User: How can a small protein grip a surface that combines a strand edge, whose backbone needs hydrogen-bond partners, with greasy side chains that need cover from water? The target is Leucine-rich repeat-containing protein 7, and the binder is a 77-residue minibinder.

Target sequence: MTTKRKIIGRLVPCRCFRAEEEVISVLDYSHCSLQHVPKEVYSFERSLEELYLDANQIDELPKPLFGCQALRKLSVPDNDLSSLPTTIASLVNLRELDISKNGKHSTCECRA

Starting binder: QNNFKFHFNNEELKELYNELSEKNKLPVKYALKALVEFQERMKEIEKLGLSKKERRKRLRKARREIVEKYRKIAEQQ

Model: The starting design pairs a short strand with that edge: binder Lys5 and His7 make backbone hydrogen bonds along the target stretch from Arg95 to Ser100. The binder's second helix covers target Leu84, Ile88, Ala89 and Leu94. All structures here, and all verdicts on whether a mutation helps binding, are computed rather than measured. Each trial mutates the incumbent, the best design so far, and is compared with it.

User: What comes of F6Y, L13Y, L32M and E46V?

Model: The variant ranks far worse than the start. Binder Phe6 originally rests on target Leu97, and binder Leu32 on target Ile88, Ala89 and Leu94. Disturbing either hydrophobic contact could be costly, but the variant has no reliable placement to confirm it.

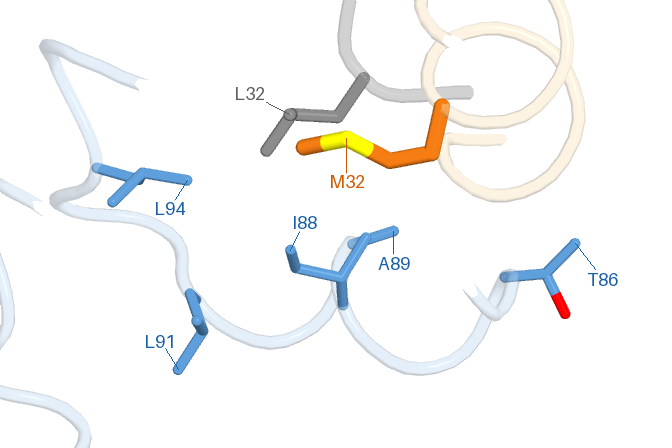
L32M near target Ile88, Ala89 and Leu94, with the old side chain gray, the new one orange and target residues blue. Each close-up shows one of several predicted models, with close polar atoms joined by dashes; the text counts only contacts that most of the models share.

User: And N9K with E46K?

Model: That pair scores far below the incumbent. Binder Asn9 normally hydrogen-bonds to the backbone of target Lys101, while binder Glu46 lies against target Thr107. The added positive charge may be unwelcome, though no dependable complex emerges to show where the lysines go.

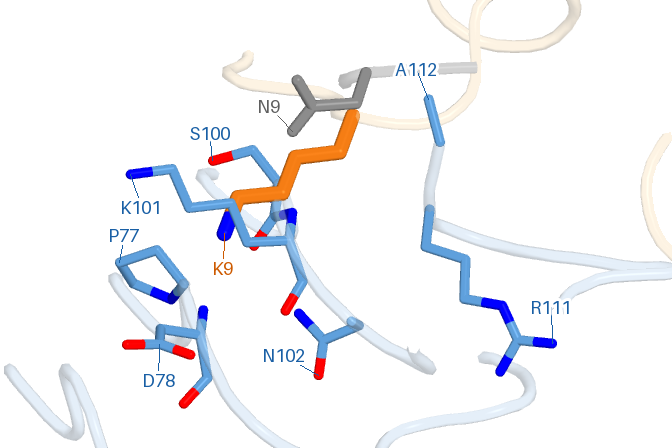
N9K laid onto the earlier pose, near target Ser100, Lys101 and Ala112.

User: How do H7K and L32I fare?

Model: They rank far worse, with an uncertain binding position. In the incumbent, binder His7 lies against target Asp98, and binder Leu32 fills the hydrophobic patch. Isoleucine branches closer to the backbone and might fit that helix position poorly, but this trial cannot separate the mutations.

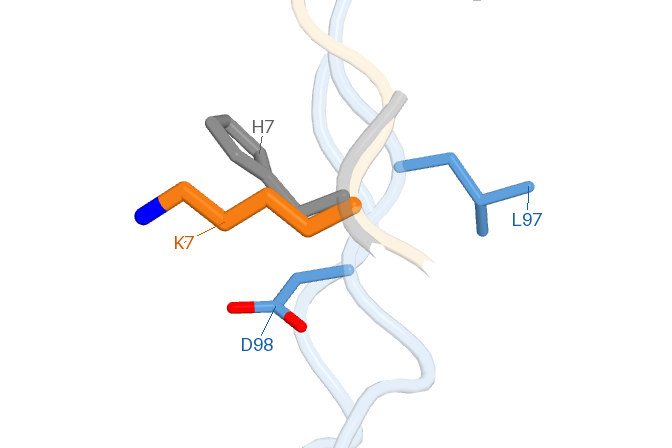
H7K beside target Leu97 and Asp98.

User: What about Q1V, H7I, L32I and E46Y?

Model: This set also scores far below the start. Binder Gln1 has no lasting partner, but the other mutations alter side chains facing target Asp98, Ile88 and Thr107. Their new contacts cannot be read reliably.

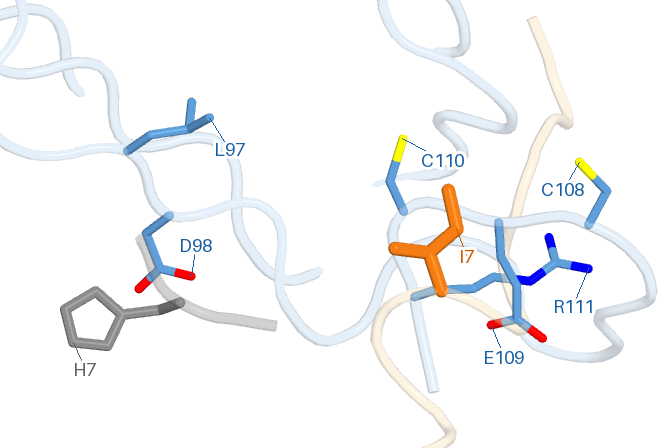
H7I overlaid on the earlier pose, with target Leu97 and Asp98.

User: What happens with N10T, L13M, K29Y and L32S?

Model: The design ranks worse, and it sits differently on the target. Binder Ser32 only grazes target Ile99, and binder positions 10, 13 and 29 lose their faint contacts. A small polar serine plausibly cannot hold the patch that leucine covers.

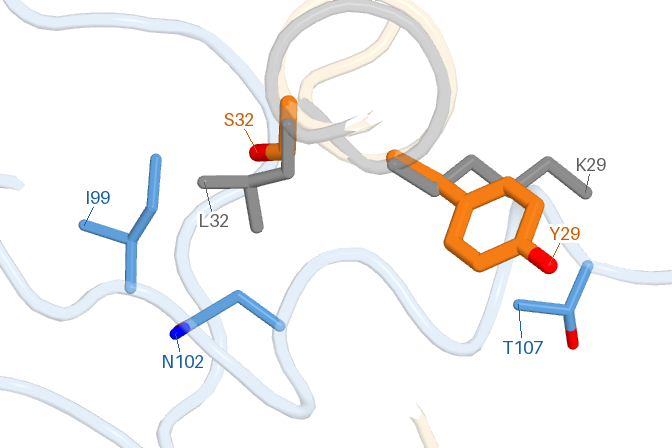
L32S and K29Y, with the old binder laid onto the new pose near target Ile99, Asn102 and Thr107.

User: And F4Y, H7Y, F8Y and N9Q?

Model: Together they rank far worse. They change the binder strand and both flanking loops, where Phe4 meets target Arg95 and Phe8 meets target Ile99. Without a trustworthy new pose, no single mutation can be blamed.

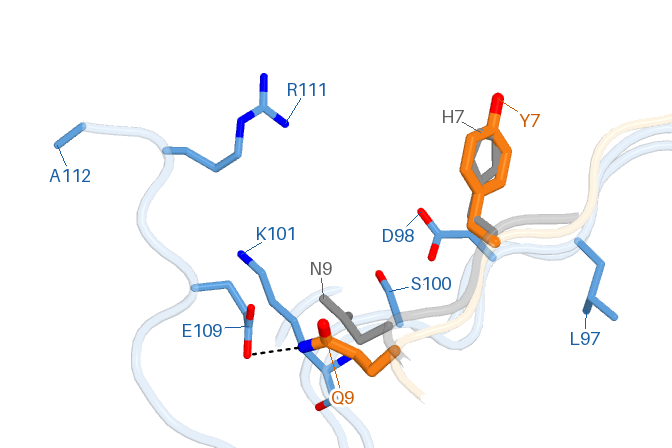
H7Y and N9Q near target Asp98, Ser100 and Lys101.

User: Where do Q1N, K5E, L32A and R55Y land?

Model: They score far below the incumbent, and the placement is unresolved. Binder Lys5 pairs with target Arg95 and Leu97 through its backbone, as glutamate also could. Repulsion from target Glu96 is one possible cost, and alanine's thin cover of the hydrophobic patch is another.

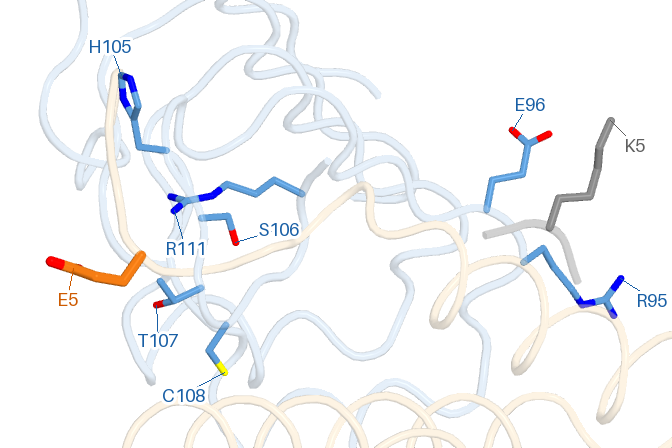
K5E superimposed on the earlier pose, beside target Arg95 and Glu96.

User: What do K5H, N9V, V28I and K33F do?

Model: The result ranks far worse. Valine lacks the hydrogen-bonding amide of binder Asn9, and binder positions 28 and 33 gain bulk beside target Val92 and Ala89. Either could matter, but the modelled complex is too uncertain to tell.

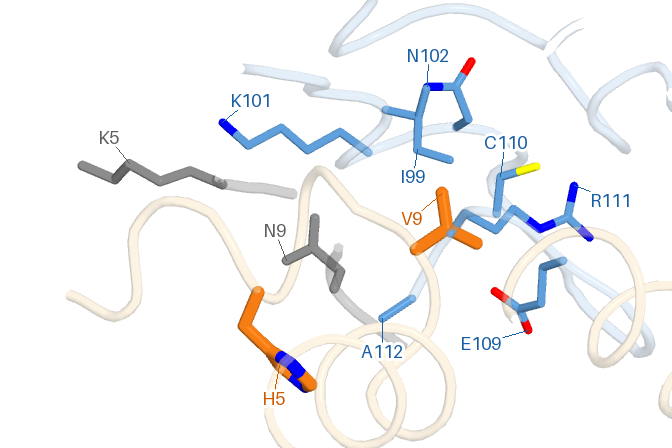
N9V and K5H on the earlier pose, with target Ile99, Lys101 and Asn102.

User: How about L35F and R55N?

Model: This variant scores far below the start. Binder Leu35 touches target Leu84, whereas Phe35 finds no steady partner, and binder Asn9 loses its hydrogen bond to target Lys101. Binder position 55 has no stable contact either way, so the rigid ring is the likelier cause.

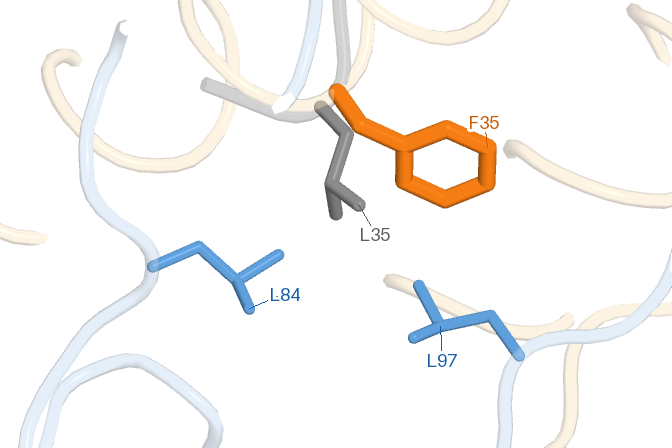
L35F with target Leu84 and Leu97.

User: What follows from F4L and N10K?

Model: They rank far worse, without a settled pose. Leucine removes the flat ring that lies against target Arg95. Lysine brings positive charge to a binder loop position that skims target Glu109, Arg111 and Ala112. Either might be responsible.

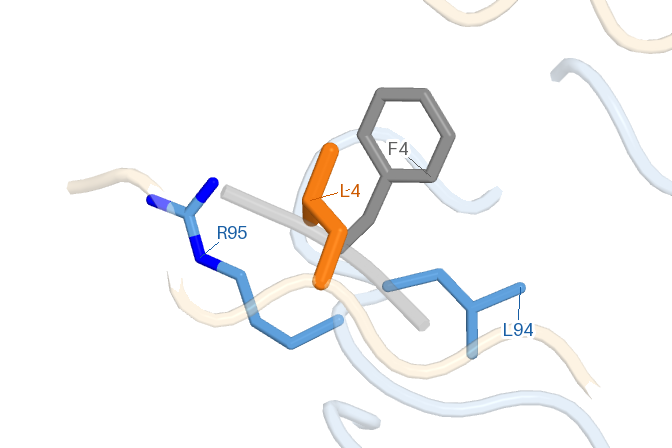
F4L beside target Leu94 and Arg95.

User: And H7G, N10K, E11G and L13Q?

Model: These score far below the incumbent. Glycine removes the side chain facing target Asp98, and its flexibility may loosen both the binder's strand and its first helix. No credible complex is available to check that inference.

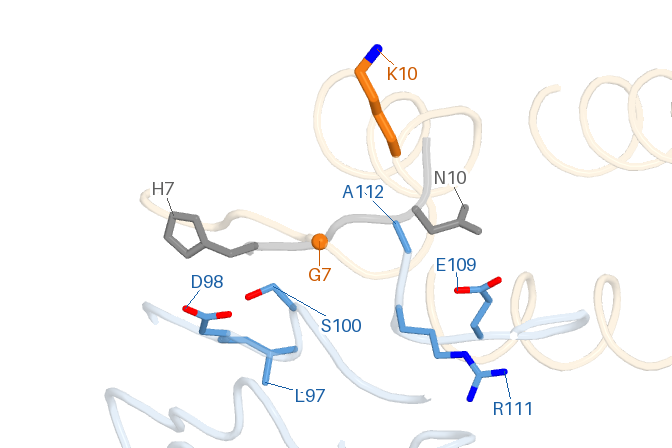
H7G and N10K laid onto the earlier pose, near target Asp98, Glu109 and Arg111.

User: What about F4R, F8Y, L13Y and K43G?

Model: Again the variant ranks far worse, and its position is unclear. Replacing binder Phe4 with arginine would set like charges together at target Arg95, while glycine could weaken the binder's second helix.

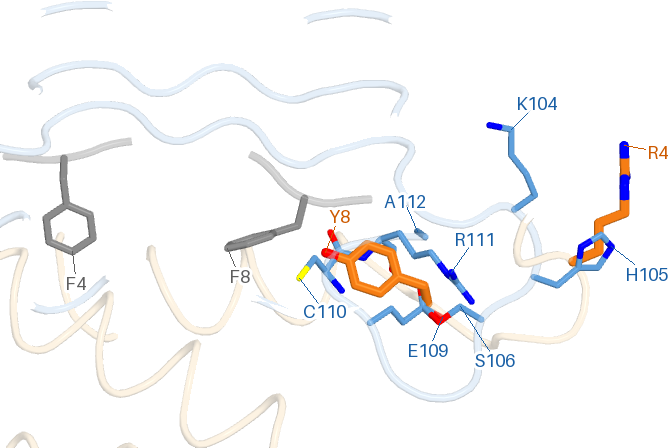
F8Y and F4R overlaid on the earlier pose, with target Lys104, His105 and Glu109.

User: How do F8L, N10A, L35H and K43E compare?

Model: They score far below the start, which remains the incumbent. Binder Phe8 and Leu35 offer hydrophobic surfaces to target Ile99 and Leu84. Shrinking one and making the other polar may spoil that fit, though the new contacts are unknown.

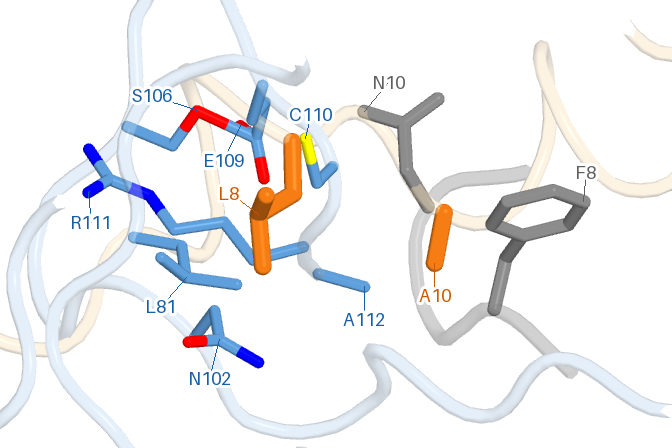
F8L and N10A on the earlier pose, with target Asn102, Glu109 and Arg111.

User: What happens with F4Y and H7K?

Model: This pair ranks better and becomes the incumbent. Binder Tyr4 keeps a ring against target Arg95. Binder Lys7 retains backbone bonds to target Leu97 and Ile99, loses the one to Ser100, and lies against Asp98, whose negative charge may suit it. Binder Phe6 gains contact with target Leu94, while binder Leu35 leaves target Leu84.

Neither mutation is isolated. Both appear in earlier losing sets, which suggests that their companions there, such as L32I, carry the cost.

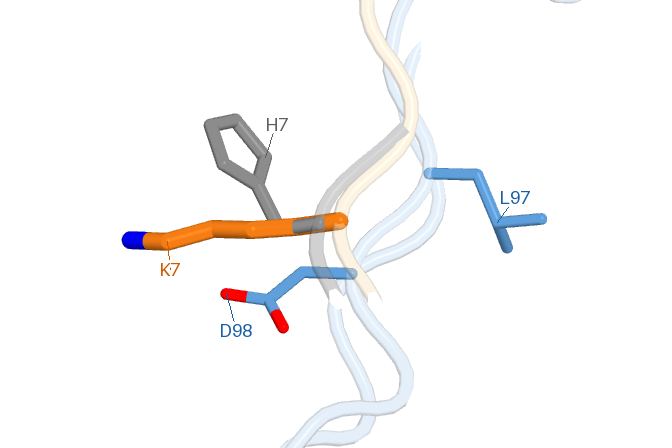
H7K next to target Leu97 and Asp98.

User: And K7H with N9D?

Model: It ranks about level, so the incumbent stays. Binder His7 makes the same contacts as lysine, and binder Asp9 stays against target Ser100 while adding a hydrogen bond to the backbone of target Lys101. Lysine therefore seems dispensable here, although the two mutations could offset each other.

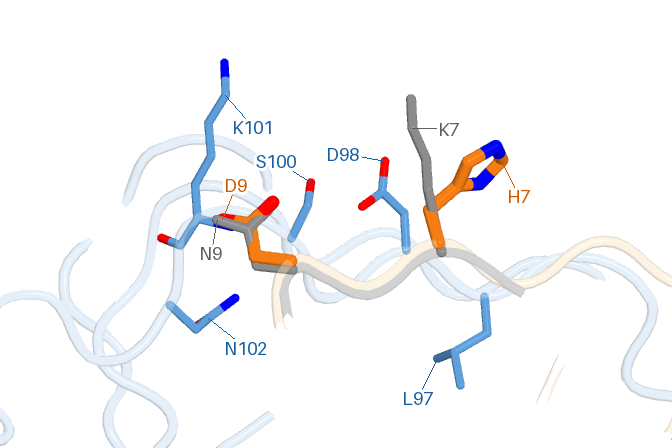
K7H and N9D near target Asp98, Ser100 and Lys101.

User: What do E11S and V28L give?

Model: They score far below the incumbent. Binder position 11 still lacks a steady partner, and position 28 goes from brushing target Val92, Leu94 and Arg95 to brushing only Leu94. The binder strand gains contacts with target Arg95 and Glu96, but binder Phe8, Asn9 and Leu32 lose target Ile99, Ser100 and Leu94, respectively. The larger leucine may shift the fit, though the contacts do not clearly explain so large a drop.

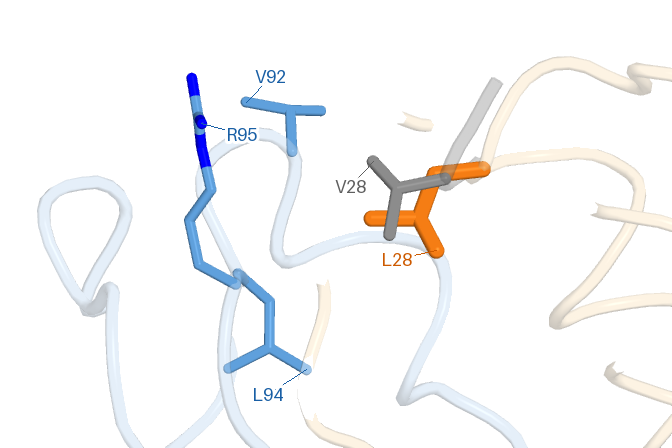
V28L beside target Val92, Leu94 and Arg95.

User: How about Y4E, N9K, N10F and E22S?

Model: That combination ranks far worse and has no convincing pose. It removes the ring facing target Arg95 and replaces binder Asn9, which touches target Ser100. Binder Asn10, which hydrogen-bonds to the backbone of target Glu109, gives way to a side chain that cannot do so.

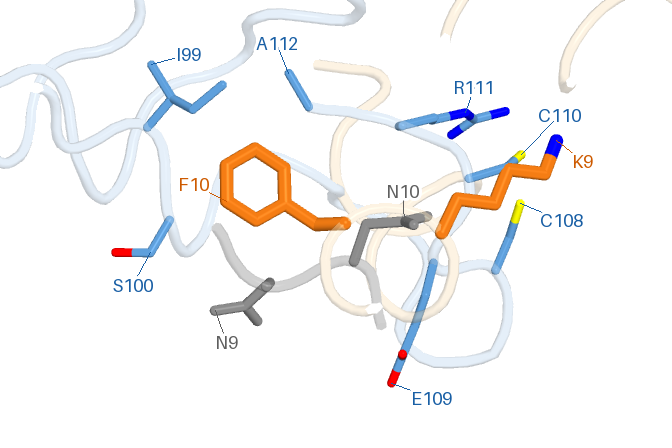
N10F and N9K laid onto the earlier pose, near target Ser100 and Glu109.

User: What comes of Q1N, N3D, N9H and L16F?

Model: The variant scores above the incumbent, and all four mutations carry forward. Where binder Asn9 touches target Ser100, His9 reaches target Ser83, Ile99 and Asn102. Binder position 3 still only grazes target Arg95, and positions 1 and 16 have no steady contact, so histidine's broader polar ring is a plausible but unproven cause.

Elsewhere, binder Phe6 gains target Arg95 and binder Leu35 regains target Leu84, while binder Phe8 and Leu32 lose target Ile99 and Leu94, respectively.

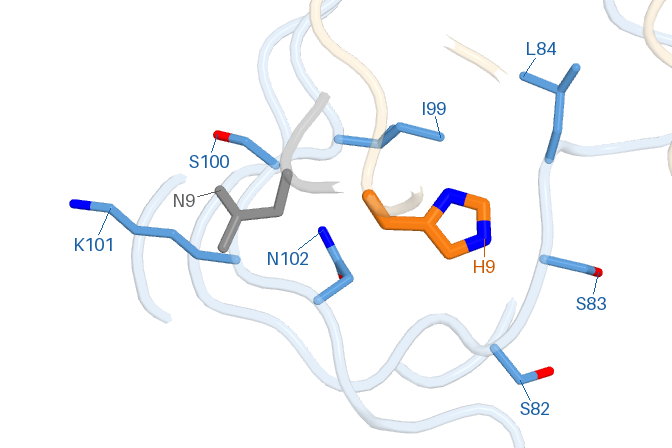
N9H among target Ser83, Ile99 and Asn102.

User: Which design is best overall?

Model: The one carrying Q1N, N3D, F4Y, H7K, N9H and L16F. It ranks far better than the start, and its interface is predicted with confidence.

Final binder: NNDYKFKFHNEELKEFYNELSEKNKLPVKYALKALVEFQERMKEIEKLGLSKKERRKRLRKARREIVEKYRKIAEQQ

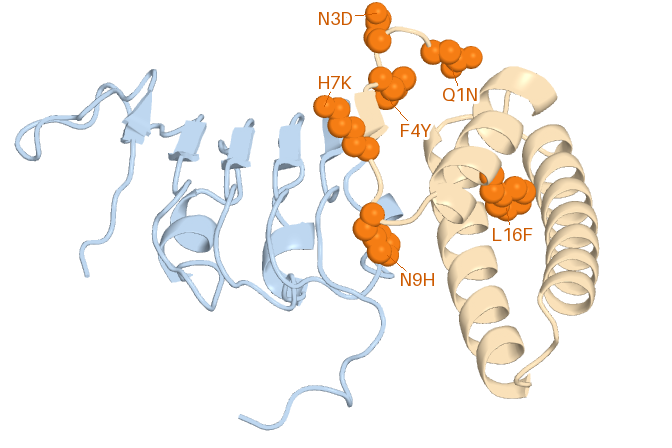
The whole final complex, with the target pale blue, the binder pale orange and side chains that differ from the start as orange spheres.

User: So what does this target want from a binder?

Model: The predictions favor a strand at binder positions 5 to 7, paired through its backbone with target Arg95, Leu97 and Ile99. Around it, they favor an aromatic ring at position 4 against target Arg95, phenylalanines at 6 and 8 against target Leu97 and Leu84, and lysine or histidine at 7 beside target Asp98. The best design adds histidine at 9, between target Ser83 and Asn102.

On the binder's second helix, they favor keeping Leu32 on target Ile88 and Ala89, and Leu35 and Val36 on target Leu84, whose backbone hydrogen-bonds to binder Gln39. Binder Val36 and Gln39 are never varied, so their case rests on contacts alone.

The predictions disfavor sets that replace binder Leu32 or Leu35, enlarge Val28, remove the ring at position 4, put lysine at 9 or put glycine in the strand. Because every trial combines mutations, these warnings are firmer for the combinations than for any one residue.